The target is a PKD domain-containing protein from an unclassified Pseudoclavibacter, possibly a single domain of it: MSSLLTPVLCRPCGGGGGGARLTAPAPPRSFTVSDVLTLAPASVSLMAEPSTWSIVGSHTNFFTTATKHTASGTVLGYPVTATFTPVSYRWDSGDGTTRETTTPGASWAALGQEDFTATATSHVYREKATVQASVTVVYTASVTLANGTSIPVTGTLDRASAAVAIELFTADTVITVGDCSEHPQQPRC

The starting binder is a 63-residue minibinder: MEELEKQLQKLAKQELKEEGLNPDDYIFSIEDEIDPKNGRVIRAYLDKVNKDGIIIQTIRIDL

Backbone model:
């Protein structure tokens, strides 16, 4: 009569030979996002062009620098390396418009585009206001144990940027026929 | 105000080119002004000068 209910929690029992017997519990078949939260993806920033203002009717270019990266630590008692992979970006323009992309965008210069042109992550504002814009990066994660075993992580992790204030101006062009040679007393002359 | 001035100047140059005008003929400035009707306003100016330095055309952009 063998008892399979005997707890096998013997920590290393002095310098004995290697037993065939496992004393540590097996790692889980998967982790949840809650399990890896203590390793948290790197912080993210919203980048805007122009950086603190825009013109109603023009394109404002948004981008972020989120990248695939790793963090190491302990999850449920296991030493692990988590790999965080950005998979989507939710853009909150601060005017009631939200949008999702699979690209982090880039500056106009990095895209080889002229300023104030449309990009995959640009937005056109319609009203004069001050808005608070932000981006949320959606990560997937995977975990690698010390022995090289990969453990999947179920779910996704969101990492929101701080809000960036943008002042929105109208730009109304008024052609003023001001000829100082004809009317030298007028304003601006 | 320096970032606004820089980017508004780029936009103004693009608009001049679209109208068939040479941006190099215009001097850009931005002013914080008091308008009797609307109070404090921000205006940008594109001034075309002749060879004597006299303004012969002004285009105003109201923000």
């Amino acid at each position: 009569m063998s008892s399979l209910l005997t707890p096998v929690l013997c920590r290393p029992c002095g310098g004995g030979g290697g037993g065939a017997r496992l004393t540590a519990p097996a790692p889980p078949r998967s982790f949840t996002v809650s399990d890896v939260l203590t390793l948290a993806p790197a912080s993210v920033s919203l980048m805007a062009e122009p950086s603190t203002w825009s013109i109603v009717g023009s394109h404002t270019n948004f981008f972020t620098t989120a990248t695939k990266h790793t963090a190491s630590g302990t999850v449920l008692g296991y030493p692990v390396t988590a790999t965080f992979t950005p998979v989507s970006y939710r853009w909150d323009s601060g005017d009631g418009t939200t949008r999702e992309t699979t690209t982090p965008g880039a500056s106009w210069a990095a895209l080889g585009q002229e300023d104030f042109t449309a990009t995959a992550t640009s937005h056109v504002y319609r009203e004069k206001a001050t808005v608070q814009a932000s981006v949320t990066v959606v990560y997937t994660a995977s975990v690698t144990l010390a022995n090289g075993t990969s453990i999947p992580v179920t779910g996704t992790l969101d990492r929101a940027s701080a809000a960036v204030a943008i002042e929105l101006f109208t730009a109304d062009t008024v052609i003023t026929v001001g000829d100082c040679s004809e009317h030298p007393q007028q304003p601006r002359c | 105000m320096e970032e606004l001035e820089k980017q508004l100047q780029k936009l103004a140059k693009q608009e001049l080119k679209e109208e068939g005008l040479n941006p190099d003929d215009y001097i850009f400035s931005i002013e914080d002004e008091i308008d009797p009707k609307n109070g404090r306003v921000i205006r940008a100016y594109l001034d075309k000068v002749n060879k004597d330095g006299i303004i012969i055309q002004t285009i105003r952009i109201d923000l």

The site comprises target strands bearing Trp53, Ile55 and Glu167 to Val174, together with loops that include Glu114 to Thr117 and Arg188. All structures and binding effects here are computed, not measured. Each candidate is made from, and compared with, the parent sequence, meaning the best design so far.

## Candidate 1: Ile54Leu

As a result of Ile54Leu, predicted affinity is neither gained nor lost. The substitution exchanges similar aliphatic side chains in a binder loop, and neither version can be placed reliably on the target. The starting design remains the parent sequence.

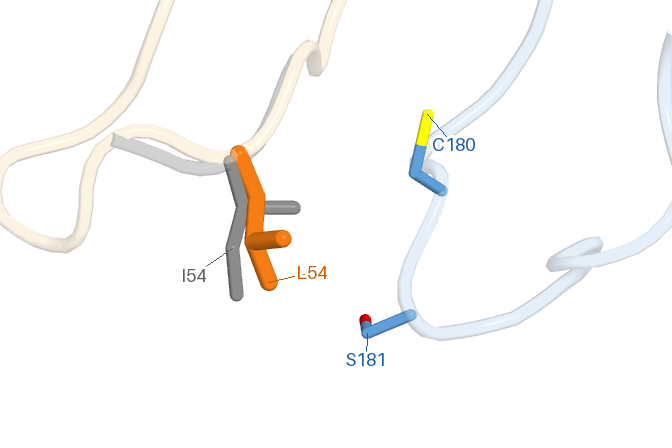
Binder Ile54Leu, with the old side chain in gray, the new one in orange, and target Cys180 and Ser181 in blue. These views use one predicted model apiece and draw its polar contacts as dashes; the discussion ignores those that don't recur across predictions.

## Candidate 2: Gln14Leu

Predicted affinity with Gln14Leu is essentially unaltered. Replacing an amide with a hydrophobic group in binder helix 1 leaves the binding mode unresolved, and the substitution is dropped.

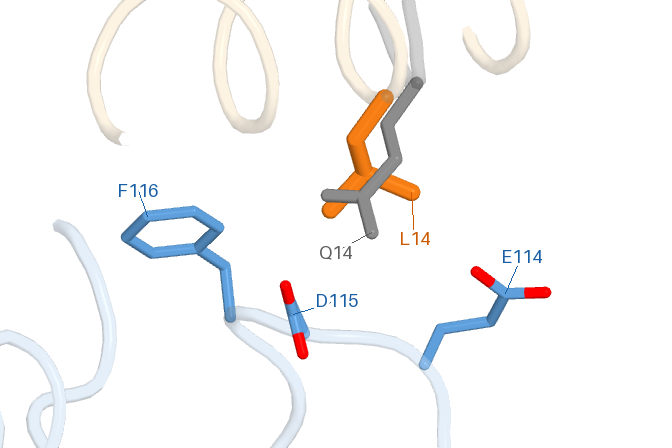
Binder Gln14Leu, shown with target Glu114, Asp115 and Phe116.

## Candidate 3: Ile61Lys

Were the binder to take on Ile61Lys, no change in binding would be expected. Binder strand 3 acquires a positive charge but still has no dependable contacts to interpret. Ile61 is retained.

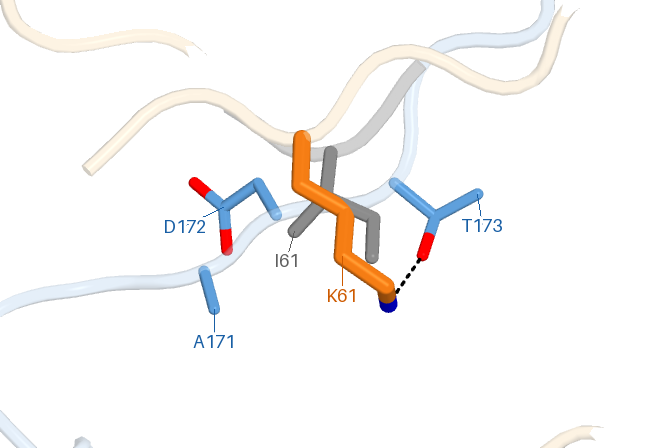
Binder Ile61Lys, shown with target Ala171, Asp172 and Thr173.

## Candidate 4: Gln7Asn and Leu8Phe

Gln7Asn and Leu8Phe together neither raise nor lower modelled affinity. With a shorter amide and a new aromatic ring in helix 1, the binder's placement stays uncertain. Neither substitution is kept.

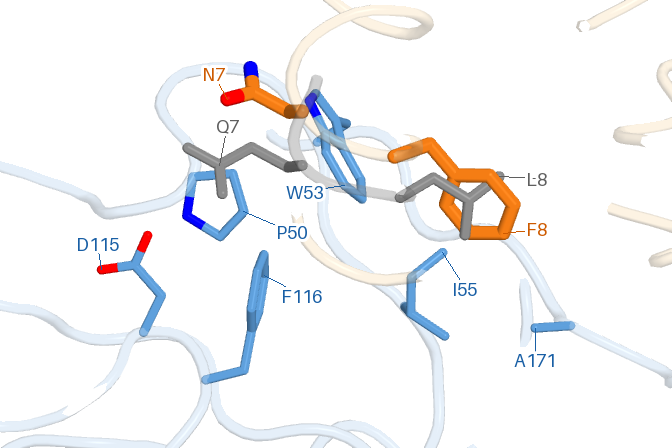
Binder Gln7Asn and Leu8Phe, with target residues including Pro50, Trp53, Ile55 and Phe116.

## Candidate 5: Glu3Ala, Tyr45Arg and Ile56Leu

With Glu3Ala, Tyr45Arg and Ile56Leu, predicted affinity is compromised. The substitutions lie in binder helix 1, strand 2 and strand 3, respectively. Without a reliable complex, contacts cannot explain the decline, and the parent sequence stands.

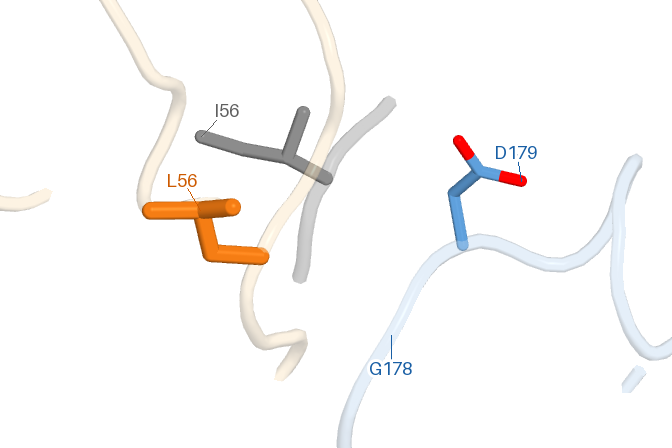
Binder Ile56Leu, shown with target Gly178 and Asp179.

## Candidate 6: Asp47Phe and Gln57Glu

Were the binder to adopt Asp47Phe and Gln57Glu, the expected result would be weaker binding. Its strand 2 loses a carboxylate and strand 3 gains one, but the interface is too uncertain to suggest a cause. Both are discarded.

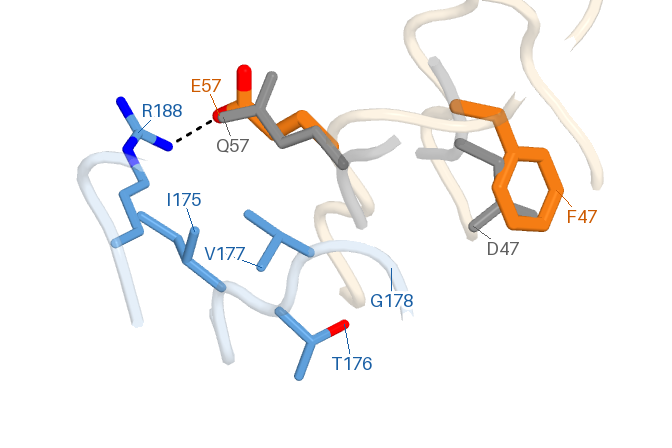
Binder Gln57Glu and Asp47Phe, shown with target Ile175 to Gly178 and Arg188.

## Candidate 7: Leu11Trp

As a result of Leu11Trp, predicted affinity is gained, and the binder now takes a well-defined position. From helix 1, Trp11 rests against target Ile55, Phe116 and Ala171 and hydrogen-bonds to target Ser58. The indole probably anchors the helix by offering both a broad nonpolar face and a hydrogen-bond donor. This candidate becomes the parent sequence.

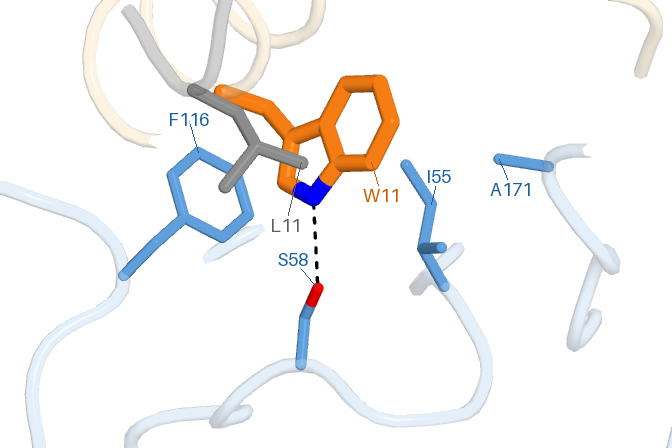
Binder Leu11Trp, shown with target Ile55, Ser58, Phe116 and Ala171.

## Candidate 8: Leu8Gln, Glu15Met and Asp62Glu

Computed affinity with Leu8Gln, Glu15Met and Asp62Glu is reduced. In helix 1, binder Gln8 still meets target Trp53, though an amide may suit that ring less well than leucine, and Met15 loses a marginal contact with target Ser58. In strand 3, binder Glu62 keeps the backbone hydrogen bond to target Asp172 and also lies against it. Binder Ile54 and Leu63 lose contact with target Cys180 and Ala171, respectively. No single cause is isolated, and the set is dropped.

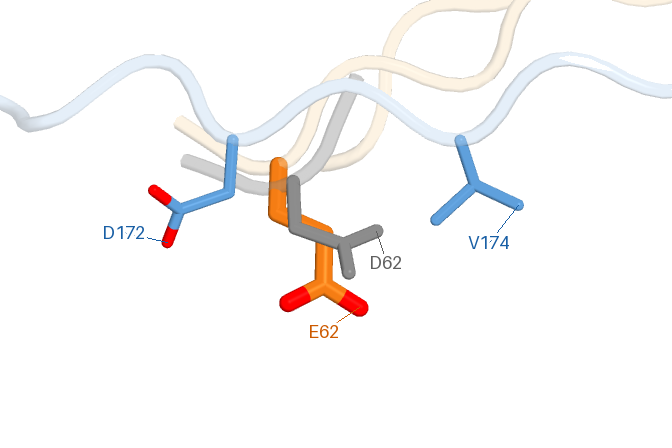
Binder Asp62Glu, shown with target Asp172 and Val174.

## Candidate 9: Ile56Ala and Gln57Phe

Introducing Ile56Ala and Gln57Phe would leave predicted binding about the same. In binder strand 3, position 56 trades contact with target Asp179 for a backbone hydrogen bond to Thr176. Binder Phe57 lies against target Thr173 and Ile175, whereas glutamine only grazes Thr176 and Gly178. Binder Ile54 and Ile55 lose interactions with target Cys180, so gains and losses may cancel. The parent sequence is unchanged.

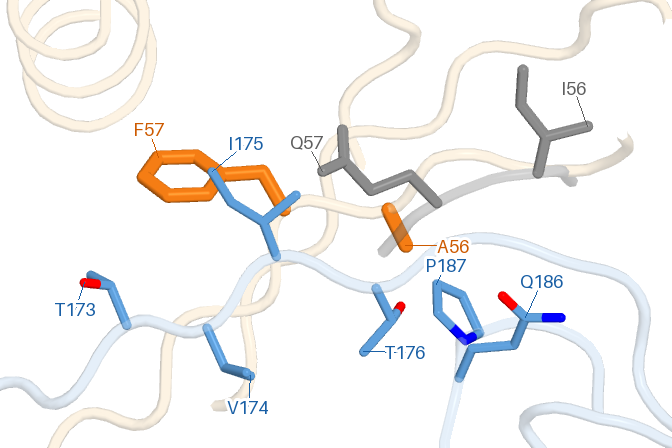
Binder Ile56Ala and Gln57Phe, with the old binder overlaid on the new pose and target residues including Thr173 to Thr176.

## Candidate 10: Leu4Thr and Trp11Gln

As a result of Leu4Thr and Trp11Gln, predicted affinity falls sharply. In the parent sequence, binder Leu4 contacts target Trp53 and binder Trp11 covers the patch around target Ile55. With smaller, polar replacements, the binder has no reliable placement. Candidate 7 suggests that losing the indole matters, although Thr4 may contribute. Neither is kept.

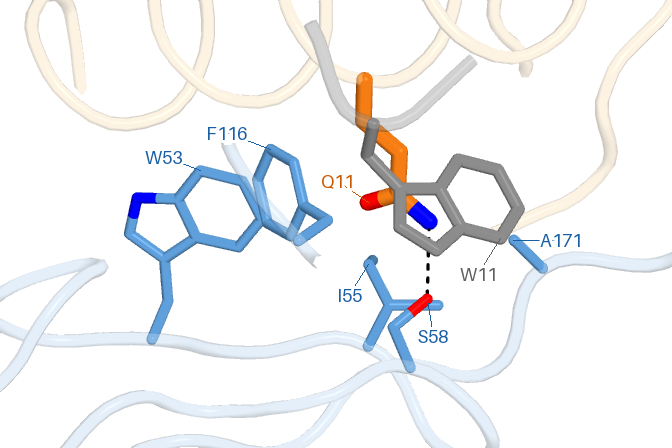
Binder Trp11Gln, shown with target Trp53, Ile55, Ser58, Phe116 and Ala171.

## Candidate 11: Leu4Phe and Ile54Lys

Predicted affinity with Leu4Phe and Ile54Lys is greatly improved. Binder Phe4 preserves the contact with target Trp53, now between two aromatic residues. In the loop, binder Lys54 forms a salt bridge with target Asp179, replacing isoleucine's contacts with Cys180 and Ser181. Either substitution could account for the gain.

Elsewhere, binder Ser29, Ile56 and Ile59 gain interactions with target Arg188, Gly178 and Ile175, respectively, while binder Ile55 and Ile56 release target Cys180 and Asp179. Both substitutions are carried forward.

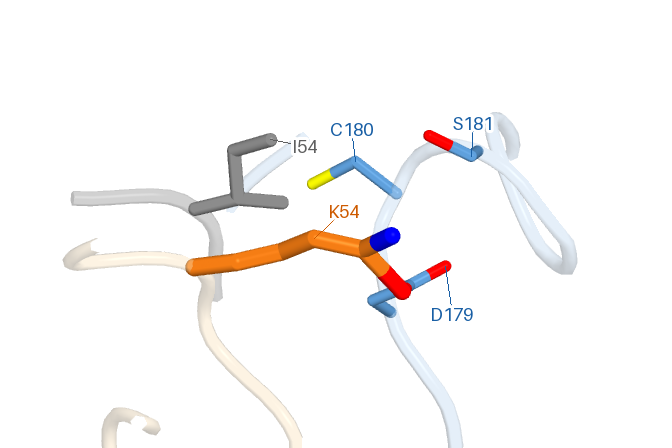
Binder Ile54Lys, shown with target Asp179, Cys180 and Ser181.

## Candidate 12: Gln7Met, Gln14Arg and Asp62Ser

Were the binder to take on Gln7Met, Gln14Arg and Asp62Ser, binding would be expected to improve. Binder Met7 gives up a hydrogen bond to target Trp53 but stays against Pro50 and Trp53 and also reaches Phe116. Binder Arg14 retains contact with target Phe116 and adds a salt bridge to Glu114. Binder Ser62 preserves the backbone bond to target Asp172. Wider nonpolar coverage and charge pairing are plausible causes, though neither is tested alone. All three enter the parent sequence.

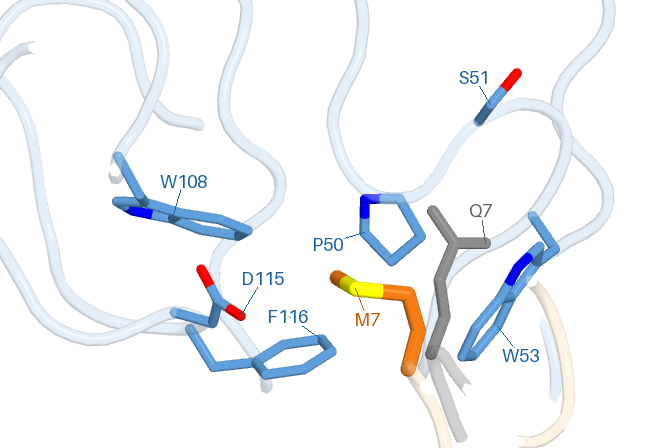
Binder Gln7Met, with target residues including Pro50, Trp53 and Phe116.

## Candidate 13: Phe4Leu

As a result of the reversion Phe4Leu, modelled affinity declines. Leucine still touches target Trp53, but binder Leu8 no longer does. The larger ring appears to seat this part of the helix better, suggesting that it contributes to the gain in candidate 11. Phe4 stays.

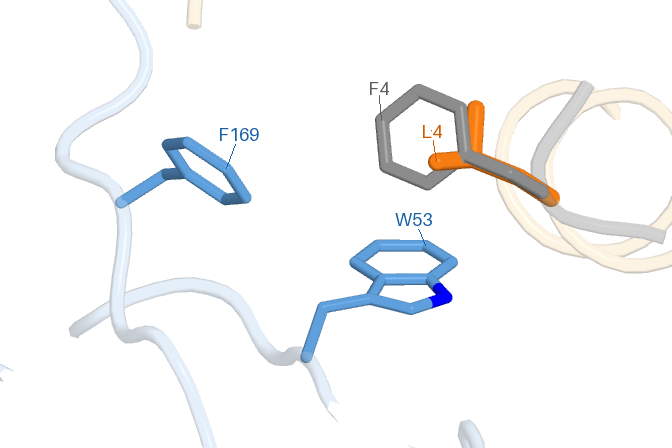
Binder Phe4Leu, shown with target Trp53 and Phe169.

## Candidate 14: Thr58Asp

Predicted affinity with Thr58Asp is compromised. This binder strand 3 position keeps its backbone pairing with target Thr176 but loses a further hydrogen bond to that residue. That loss, and aspartate's lower preference for strands, may explain the result. Thr58 is retained.

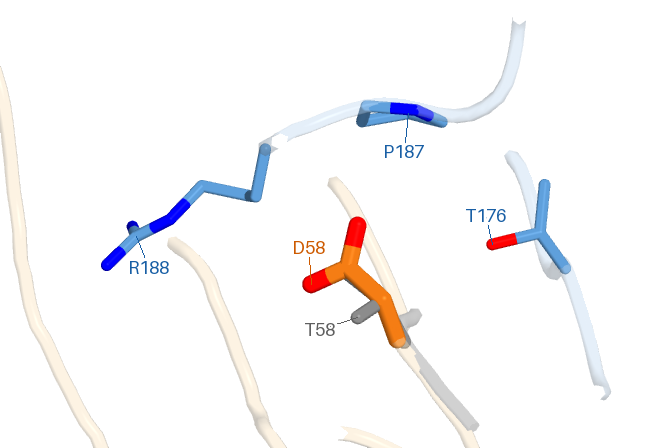
Binder Thr58Asp, shown with target Thr176, Pro187 and Arg188.

## Candidate 15: Ser29Thr and Asp32Ala

Adopting Ser29Thr and Asp32Ala would improve predicted binding. Local contacts do not explain this: in binder strand 1, position 29 loses its hydrogen bond to target Arg188, and position 32 has no lasting target contact before or after.

The binder shifts, however. Its Phe4 gains target Phe169, its Arg14 reaches target Thr117, and its Arg40 forms a salt bridge with target Glu167. Binder residues 56 to 58 give up interactions with target Gly178, Ile175 and Thr176, and binder Thr58 now pairs with target Val174. The gain may come from this rearrangement, and both substitutions are kept.

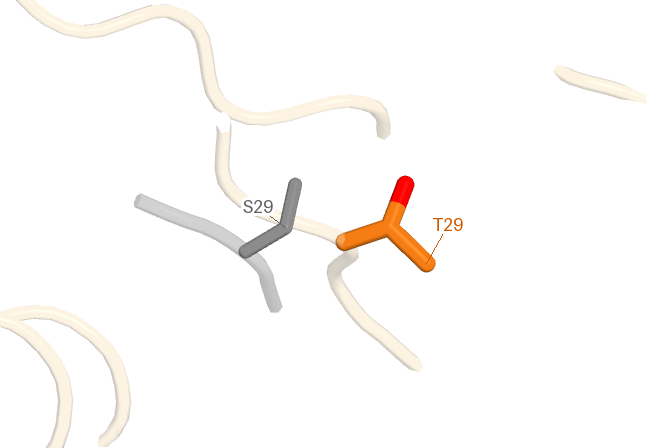
Binder Ser29Thr, with the old binder overlaid on the new pose and no target residue close enough to draw.

## Candidate 16: Phe4Arg and Arg60Trp

As a result of Phe4Arg and Arg60Trp, much predicted affinity is lost. Binder Arg4 still meets target Trp53 and Phe169 but brings a charge to a largely nonpolar patch. In strand 3, binder Trp60 keeps contact with target Val174 and adds Pro187, while losing the salt bridge and backbone bond to Asp172.

The binder moves, gaining a hydrogen bond from its Thr58 to target Thr176, as its Arg40, Val41 and Gln57 lose interactions with target Glu167, Phe169 and Thr173. Either substitution could be responsible, and both are dropped.

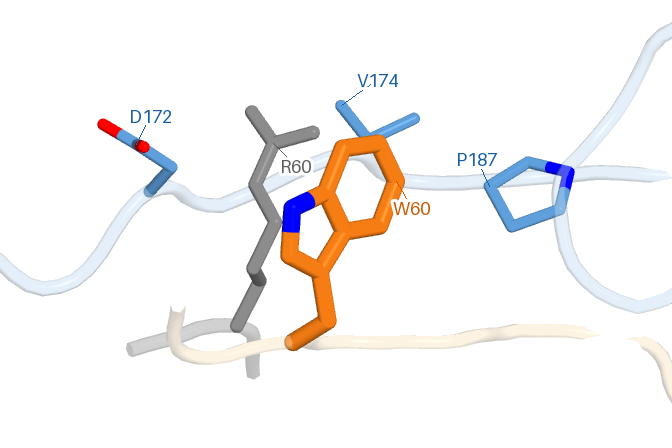
Binder Arg60Trp, shown with target Asp172, Val174 and Pro187.

## The resulting design

Candidate 15 is the best overall, with a confidently modelled interface and far better predicted binding than the start. It carries Leu4Phe, Gln7Met, Leu11Trp, Gln14Arg, Ser29Thr, Asp32Ala, Ile54Lys and Asp62Ser.

Its sequence is: MEEFEKMLQKWAKRELKEEGLNPDDYIFTIEAEIDPKNGRVIRAYLDKVNKDGKIIQTIRISL

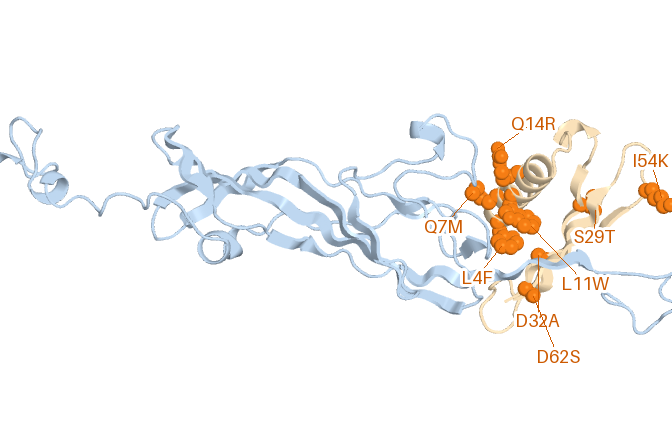
The whole final complex, with the target in pale blue, the binder in pale orange and side chains that differ from the start as orange spheres.

The predictions favor a hydrophobic helix face against target Trp53, Ile55, Phe116 and Phe169. Tryptophan at binder position 11 and phenylalanine at 4 have support from single substitutions, and nonpolar Met7 and Leu8 complete that face. Along the same helix, basic Lys10, Arg14 and Lys17 complement target Asp115 and Glu114.

They also favor a strand that pairs with the target backbone, joining binder Thr58, Arg60 and Ser62 to target Val174, Asp172 and Thr170. Aliphatic binder Val41, Ile61 and Leu63 cover target Phe169. Binder Arg40 and Arg60 match the charges of target Glu167 and Asp172, and binder Glu31 and Asp47 match target Arg188, although these salt bridges are not tested individually.

The predictions disfavor leucine in place of binder Phe4 and aspartate in place of Thr58. Less certainly, because the evidence comes from combined substitutions, they argue against polar or charged side chains at binder positions 4, 8 and 11, and against a bulky aromatic residue in place of Arg60.